Scientist: The target is a bacterial RimJ/RimL family protein N-acetyltransferase: MRLRPYVHSRDFDAIKEWVADERTNAMWSANHAPFPMEKDAFSDFLTAMYDKHGDCPFVAVTDEGETVGFICTSINMESNEAMLAFVIVDPAQRGKGYGKEMIELTARYCFEILKAEAVQLNVFTVNERARKCYESAGFAERHTTPDAFPYGDELWGRCNMVKKNQ

The starting minibinder is: MSKKERFKELFGELTEELFDITVRQLIRQAKNDKDLFERIISFVEYLVEGGVPYEKIISLLEAFKSKLKSESNKRVVQAAIEAVEEEAKQ

The two are predicted to dock like this:
């Protein structure tokens, strides 16, 4: 598996296919991304996230050349921590370890090239699969904000997880 | 594992897109022009240890500089180019 920068003309259709319903969009983007996903609106969304948070989009590609994951990185300037955001793996490719591998590679980029002191992320407590994946990649819970995100009649907790540079 | 092996495992090859996205993150990370210069030089050292020729690094820095709108950031990138050129003569 390798990381490369997201290329909008090449990669958009894959991300649209993976973010197939409103609940997935909410868990993936906290509804910051527009749904249904449209090509120009998604380009504008990525530009807005870069301008606001410094989010830089990457895709994960298998050794066979298949694009299987999407992830953004940014740096929190106050803490010198990298932030991972908008993490998703192709739902049809789950159970193959691609999520863990993508997160590990992205954390190495943050530590080795960006010289981040730690890598952090937020994940909703309802997203048990993602939380277990992050734990397997060496992330540990730092704190949880209960009832942080309303989704219909539900209230989702938000878990902050961190991996330190060691 | 060597930095060359780690870089190759992460990305395979250094592309202009990868270089540019990385330097854009360094720009946002930097507290001031001196800090940005030091971060760019640290990244250049990582690339040199990874086996990237000085000429390619200079070419990537020049191409990136030509895309910048900030005169302050252009001056820092130009200073980095000059530092890399000086190192390449030794």

Colleague: All structures and binding outcomes here are computed estimates, not measurements.

Scientist: The first round mutates the binder with R6E, Q29G and F43Y. What happens?

Colleague: R6 forms a salt bridge with target E112, Q29 contacts target I75 and L114, and F43 meets target I113. The predicted effect is neutral, so the start remains the parent sequence. G29 bonds backbone to backbone with target M77 and Y43 keeps its contact, but E6 faces a like charge, perhaps cancelling a gain.

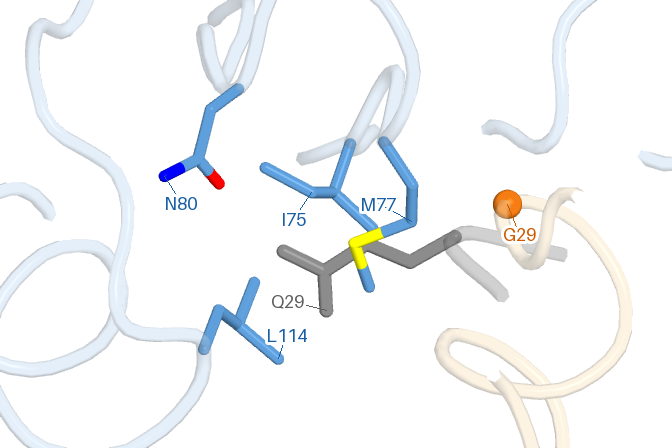
Q29G near target I75, M77 and L114, with the old side chain gray, the new orange and target residues blue. These views use one predicted model apiece and draw its polar contacts as dashes; the text goes by what most predictions agree on, which may be fewer bonds.

Scientist: What about Q25N?

Colleague: Q25 lies against target C56 and L114 and hydrogen-bonds to target T73 and Y109. The predicted effect is negative. Asparagine keeps only Y109 and L114, probably for lack of reach.

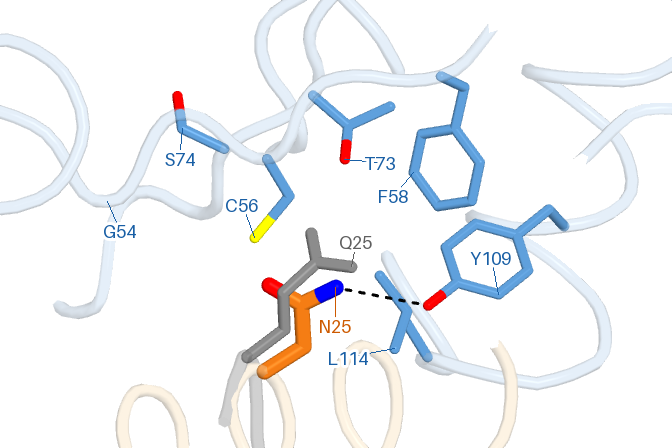
Q25N among target C56, T73, Y109 and L114.

Scientist: And L26R, next door?

Colleague: L26 only grazes target L114. Here the predicted effect is strongly negative. Arginine bonds to the backbone of target I113 and L114, while binder Q25 trades its hydrogen bonds for others to the target backbone, possibly a poorer arrangement.

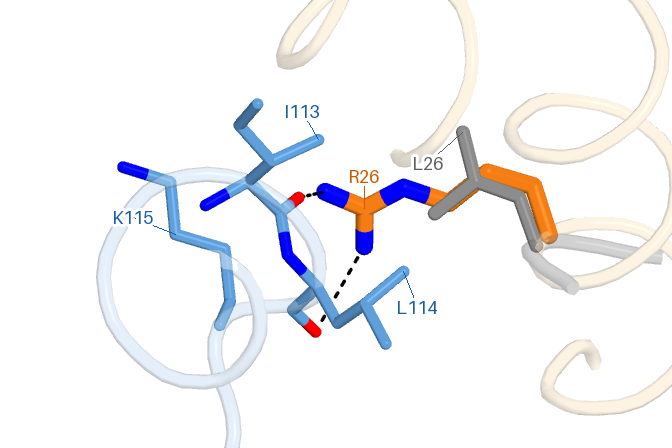
L26R beside target I113, L114 and K115.

Scientist: How do L10M, L26I and F43Q fare together?

Colleague: L10 touches target L105 and shares a backbone bond with target L3; L26 and F43 adjoin target L114 and I113. The predicted effect is strongly negative. M10 shifts toward target R108, Y109 and I113, I26 loses contact, and Q43 puts a polar group against I113. Any could be responsible.

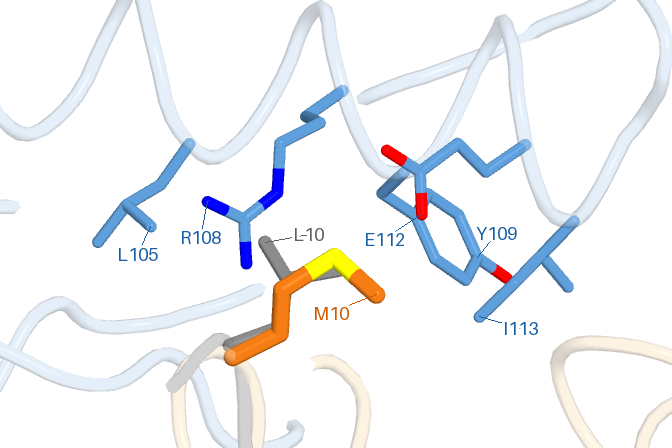
L10M near target L105, R108, Y109 and I113.

Scientist: What does I21M do?

Colleague: I21, in helix 2, rests on target P5, C56 and F58. The prediction is essentially unchanged. Methionine keeps those contacts and adds target P57, apparently suiting this hydrophobic patch equally well.

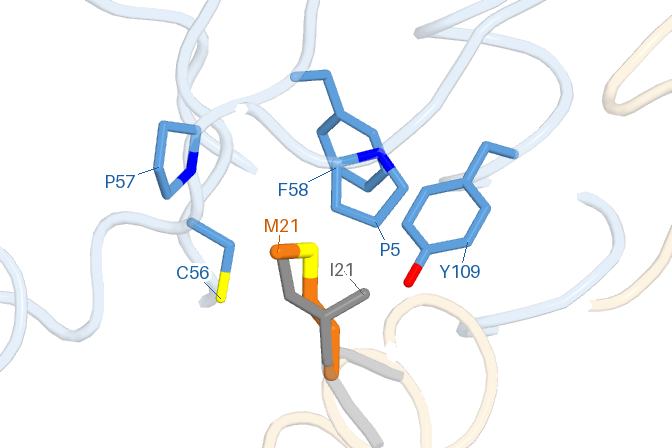
I21M against target P5, C56, P57 and F58.

Scientist: And I21S, on that same patch?

Colleague: That has a negative predicted effect. Serine scarcely reaches target C56 and F58, so it likely leaves hydrophobic surface uncovered.

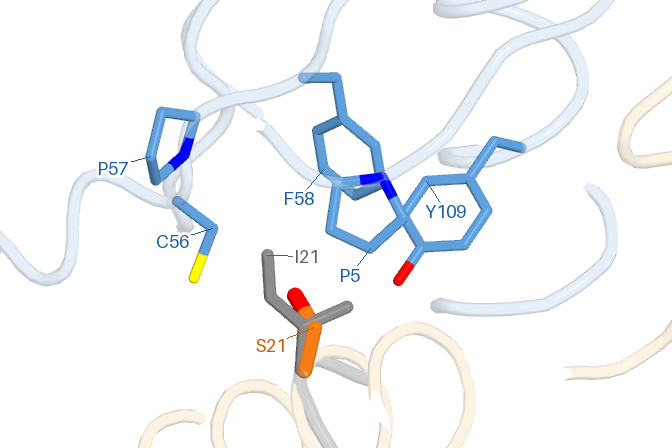
I21S with target P5, C56 and F58.

Scientist: What about R39W, in helix 3?

Colleague: R39 just brushes target L114. The predicted effect is strongly negative. Tryptophan meets target M77 and K115, and binder Q29 moves its hydrogen bond from target L114 to I75. These contacts don't clearly explain the drop.

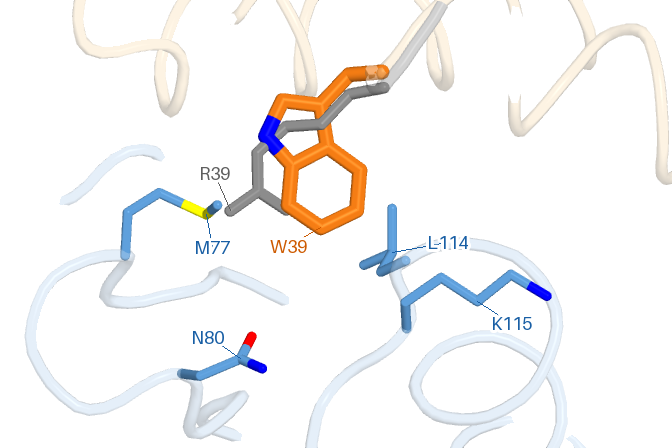
R39W near target M77, L114 and K115.

Scientist: Q25 bonds to target T73 and Y109. What happens with Q25L?

Colleague: The predicted effect is neutral, and the parent sequence stays. Leucine nestles against target C56, S74, Y109 and L114, so nonpolar contact may compensate for the missing bonds.

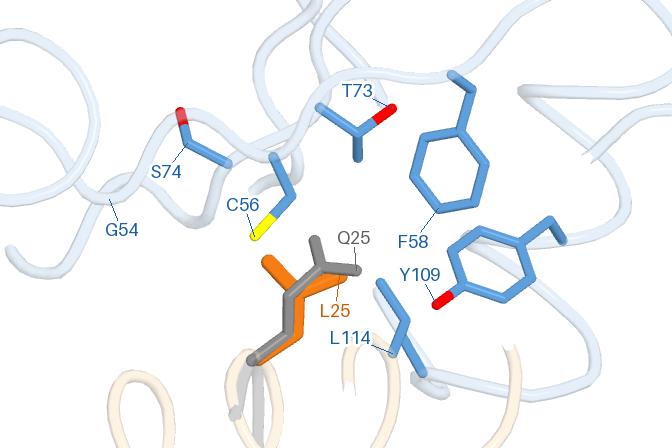
Q25L among target C56, S74, Y109 and L114.

Scientist: How about F11I, T22K and L26I?

Colleague: F11 contacts target L3 and Y109, T22 hydrogen-bonds to that tyrosine, and L26 skims target L114. The predicted effect is sharply negative. No reliable binding arrangement emerges; losing the ring or adding a charge beside Y109 might be why.

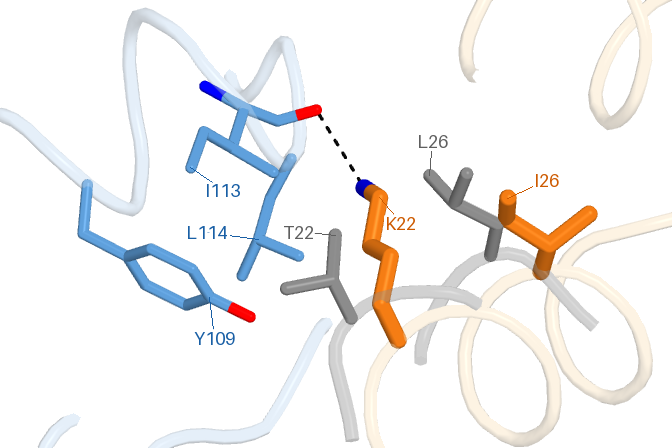
T22K and L26I with target Y109, I113 and L114.

Scientist: And L10H, I21R and R39M?

Colleague: L10 meets target L3 and L105, I21 covers the hydrophobic patch, and R39 borders target L114. The predicted effect is strongly negative. The binder cannot be placed with confidence, plausibly because two hydrophobic contacts turn polar.

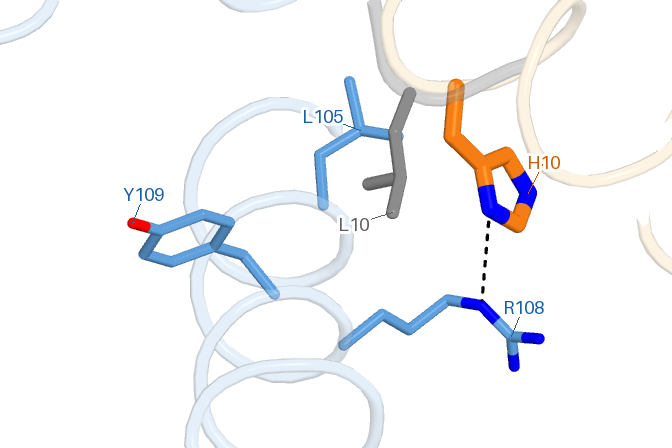
L10H near target L105, R108 and Y109.

Scientist: What comes of I21K, R28T and S42E?

Colleague: Besides I21 on its patch, R28 touches target G54 and S42 grazes target K115. This round's predicted effect is strongly negative. T28 adds target Y50, and binder T22 loses its bond to target Y109. K21 stays on the patch, where burying a charge may be costly.

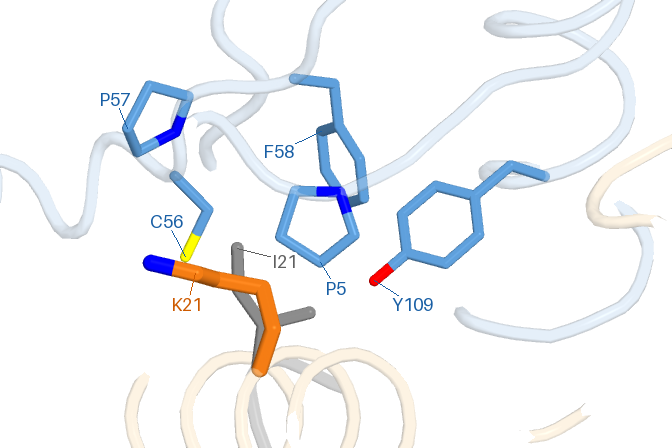
I21K against target P5, C56 and F58.

Scientist: And E17F, T22W and R28M?

Colleague: The original residues contact target P5, Y109 and G54, respectively. The predicted effect is strongly negative, leaving no trustworthy placement. Tryptophan could crowd Y109, but no mutation is isolated.

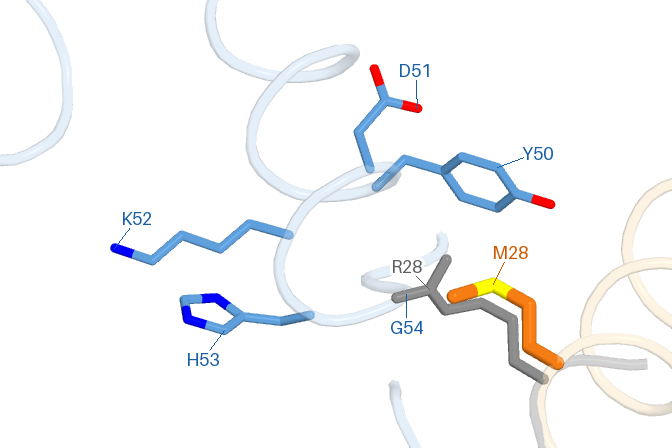
R28M beside target Y50 through G54.

Scientist: What about the charge changes E9K, L18K and R24D?

Colleague: E9 pairs with target R108, L18 rests on target P5, and R24 brushes target Y50. Together they have a strongly negative predicted effect. K9 pairs with target E101 instead, K18 approaches the positive target R2, and binder L10 loses target L3 and L105. Repulsion and a displaced helix 1 may both contribute.

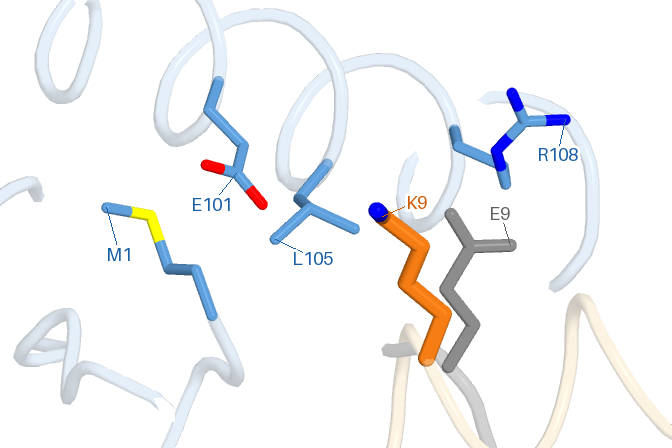
E9K near target E101, L105 and R108.

Scientist: How does Q25W do, replacing the glutamine bonded to target T73 and Y109?

Colleague: Its predicted effect is strongly negative. The ring spreads across target G54, C56, S74, I75 and L114, while binder I21 loses target F58 and binder R28 loses G54. Since leucine is tolerated, bulk is the likelier problem than lost bonds.

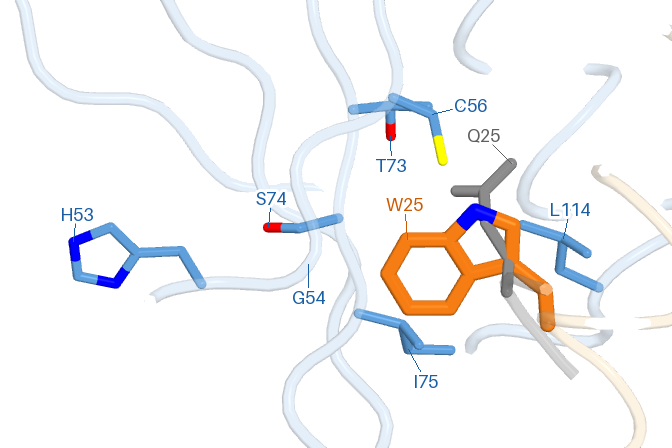
Q25W among target G54, C56, S74, I75 and L114.

Scientist: What about T22I, Q25N and E85K?

Colleague: T22 and Q25 both bond to target Y109, while E85 has no lasting target contact. The predicted effect is positive, and this becomes the parent sequence. I22 lies against Y109, N25 bonds to it, and K85 stays unengaged. Binder F7 and F11 gain target I113 and F58, respectively. Q25N alone is unfavorable, so nonpolar contact from I22 plausibly helps, though that isn't isolated.

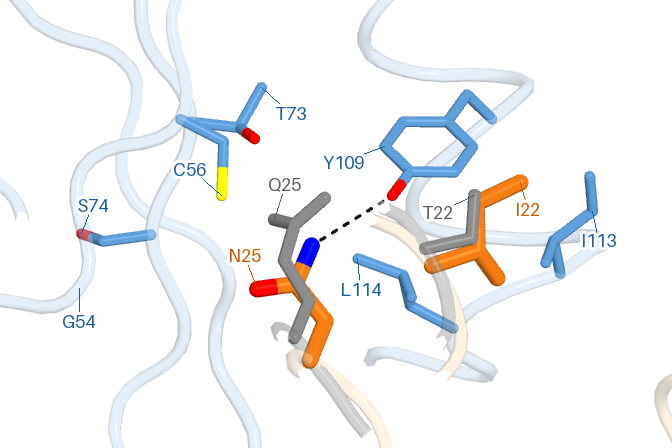
Q25N and T22I near target C56, T73, Y109 and L114.

Scientist: From there, what do R6E, E16Q and A88E do?

Colleague: R6 now only skims target R108 and E112; the others make no consistent contact. The predicted effect is negative. E6 sits near E112, which binder Y46 no longer touches, suggesting repulsion, although R6E also appears in the neutral first round.

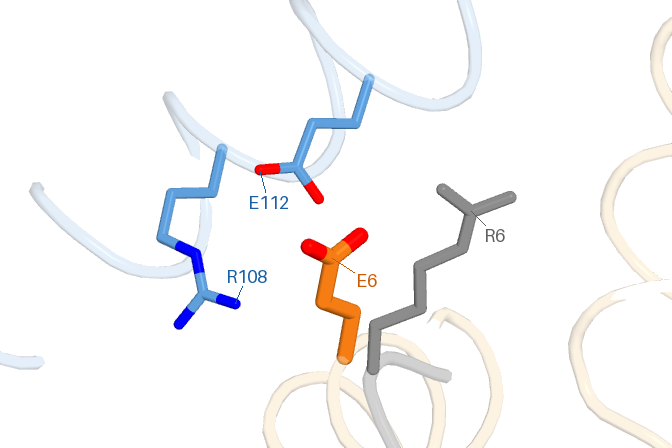
R6E beside target R108 and E112.

Scientist: And Q29G alone?

Colleague: Q29 touches target I75 and bonds to the backbone of target L114. A positive predicted effect makes this the new parent sequence. G29 forms a backbone bond with target M77, binder I21 gains target P57 and F58, and binder R24's backbone bonds to target Y50. Removing the side chain probably lets helix 2 settle closer.

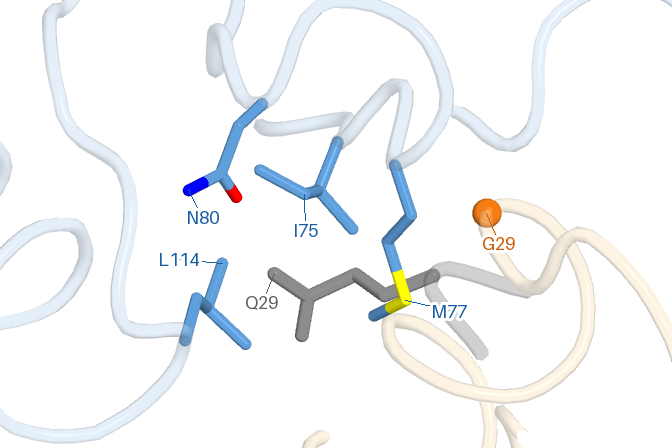
Q29G near target I75, M77 and L114.

Scientist: What about E9W, R24I and R28F?

Colleague: E9 pairs with target R108, R24 contacts target Y50, and R28 bonds to the backbone of target Y50 and D51. The predicted effect is negative. I24 keeps its contacts, W9 meets target L105 and R108, and F28 lies along target Y50 and K52 through G54. The rings seemingly cannot replace the lost polar interactions.

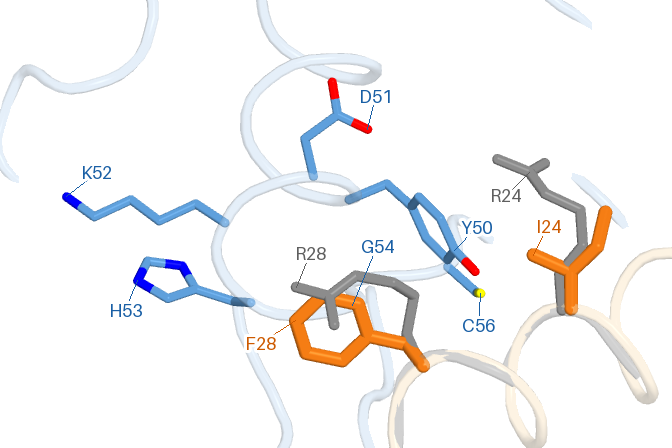
R28F and R24I beside target Y50 through G54.

Scientist: Which design is best overall?

Colleague: The one carrying T22I, Q25N, Q29G and E85K, predicted to be far better than the start, with a confidently modelled interface: MSKKERFKELFGELTEELFDIIVRNLIRGAKNDKDLFERIISFVEYLVEGGVPYEKIISLLEAFKSKLKSESNKRVVQAAIEAVKEEAKQ

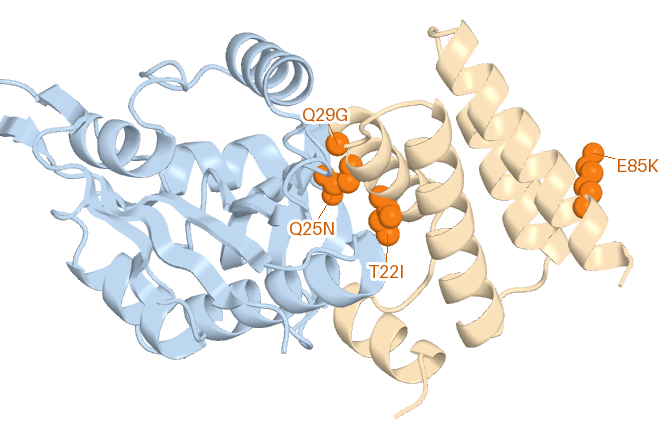
The final complex, target pale blue and binder pale orange, with side chains that differ from the start as orange spheres.

Scientist: So what does this target want from a binder?

Colleague: The predictions favor a hydrophobic center: binder L10 and F11 around target L3, L105 and Y109, isoleucine or methionine at 21 over target P5, C56 and F58, and I22 against Y109. Binder aromatics F7, F43 and Y46 cover target I113.

Around that, they favor binder E9 paired with target R108, R28 bonded to the target backbone, and glycine at 29 beside target M77. Binder position 25 suits a medium-sized residue, with asparagine favored only alongside other mutations.

They disfavor serine at 21, arginine at 26 and tryptophan at 25 or 39. Positive charges at 21 or 22 also look worth avoiding, though that evidence comes only from combined mutations.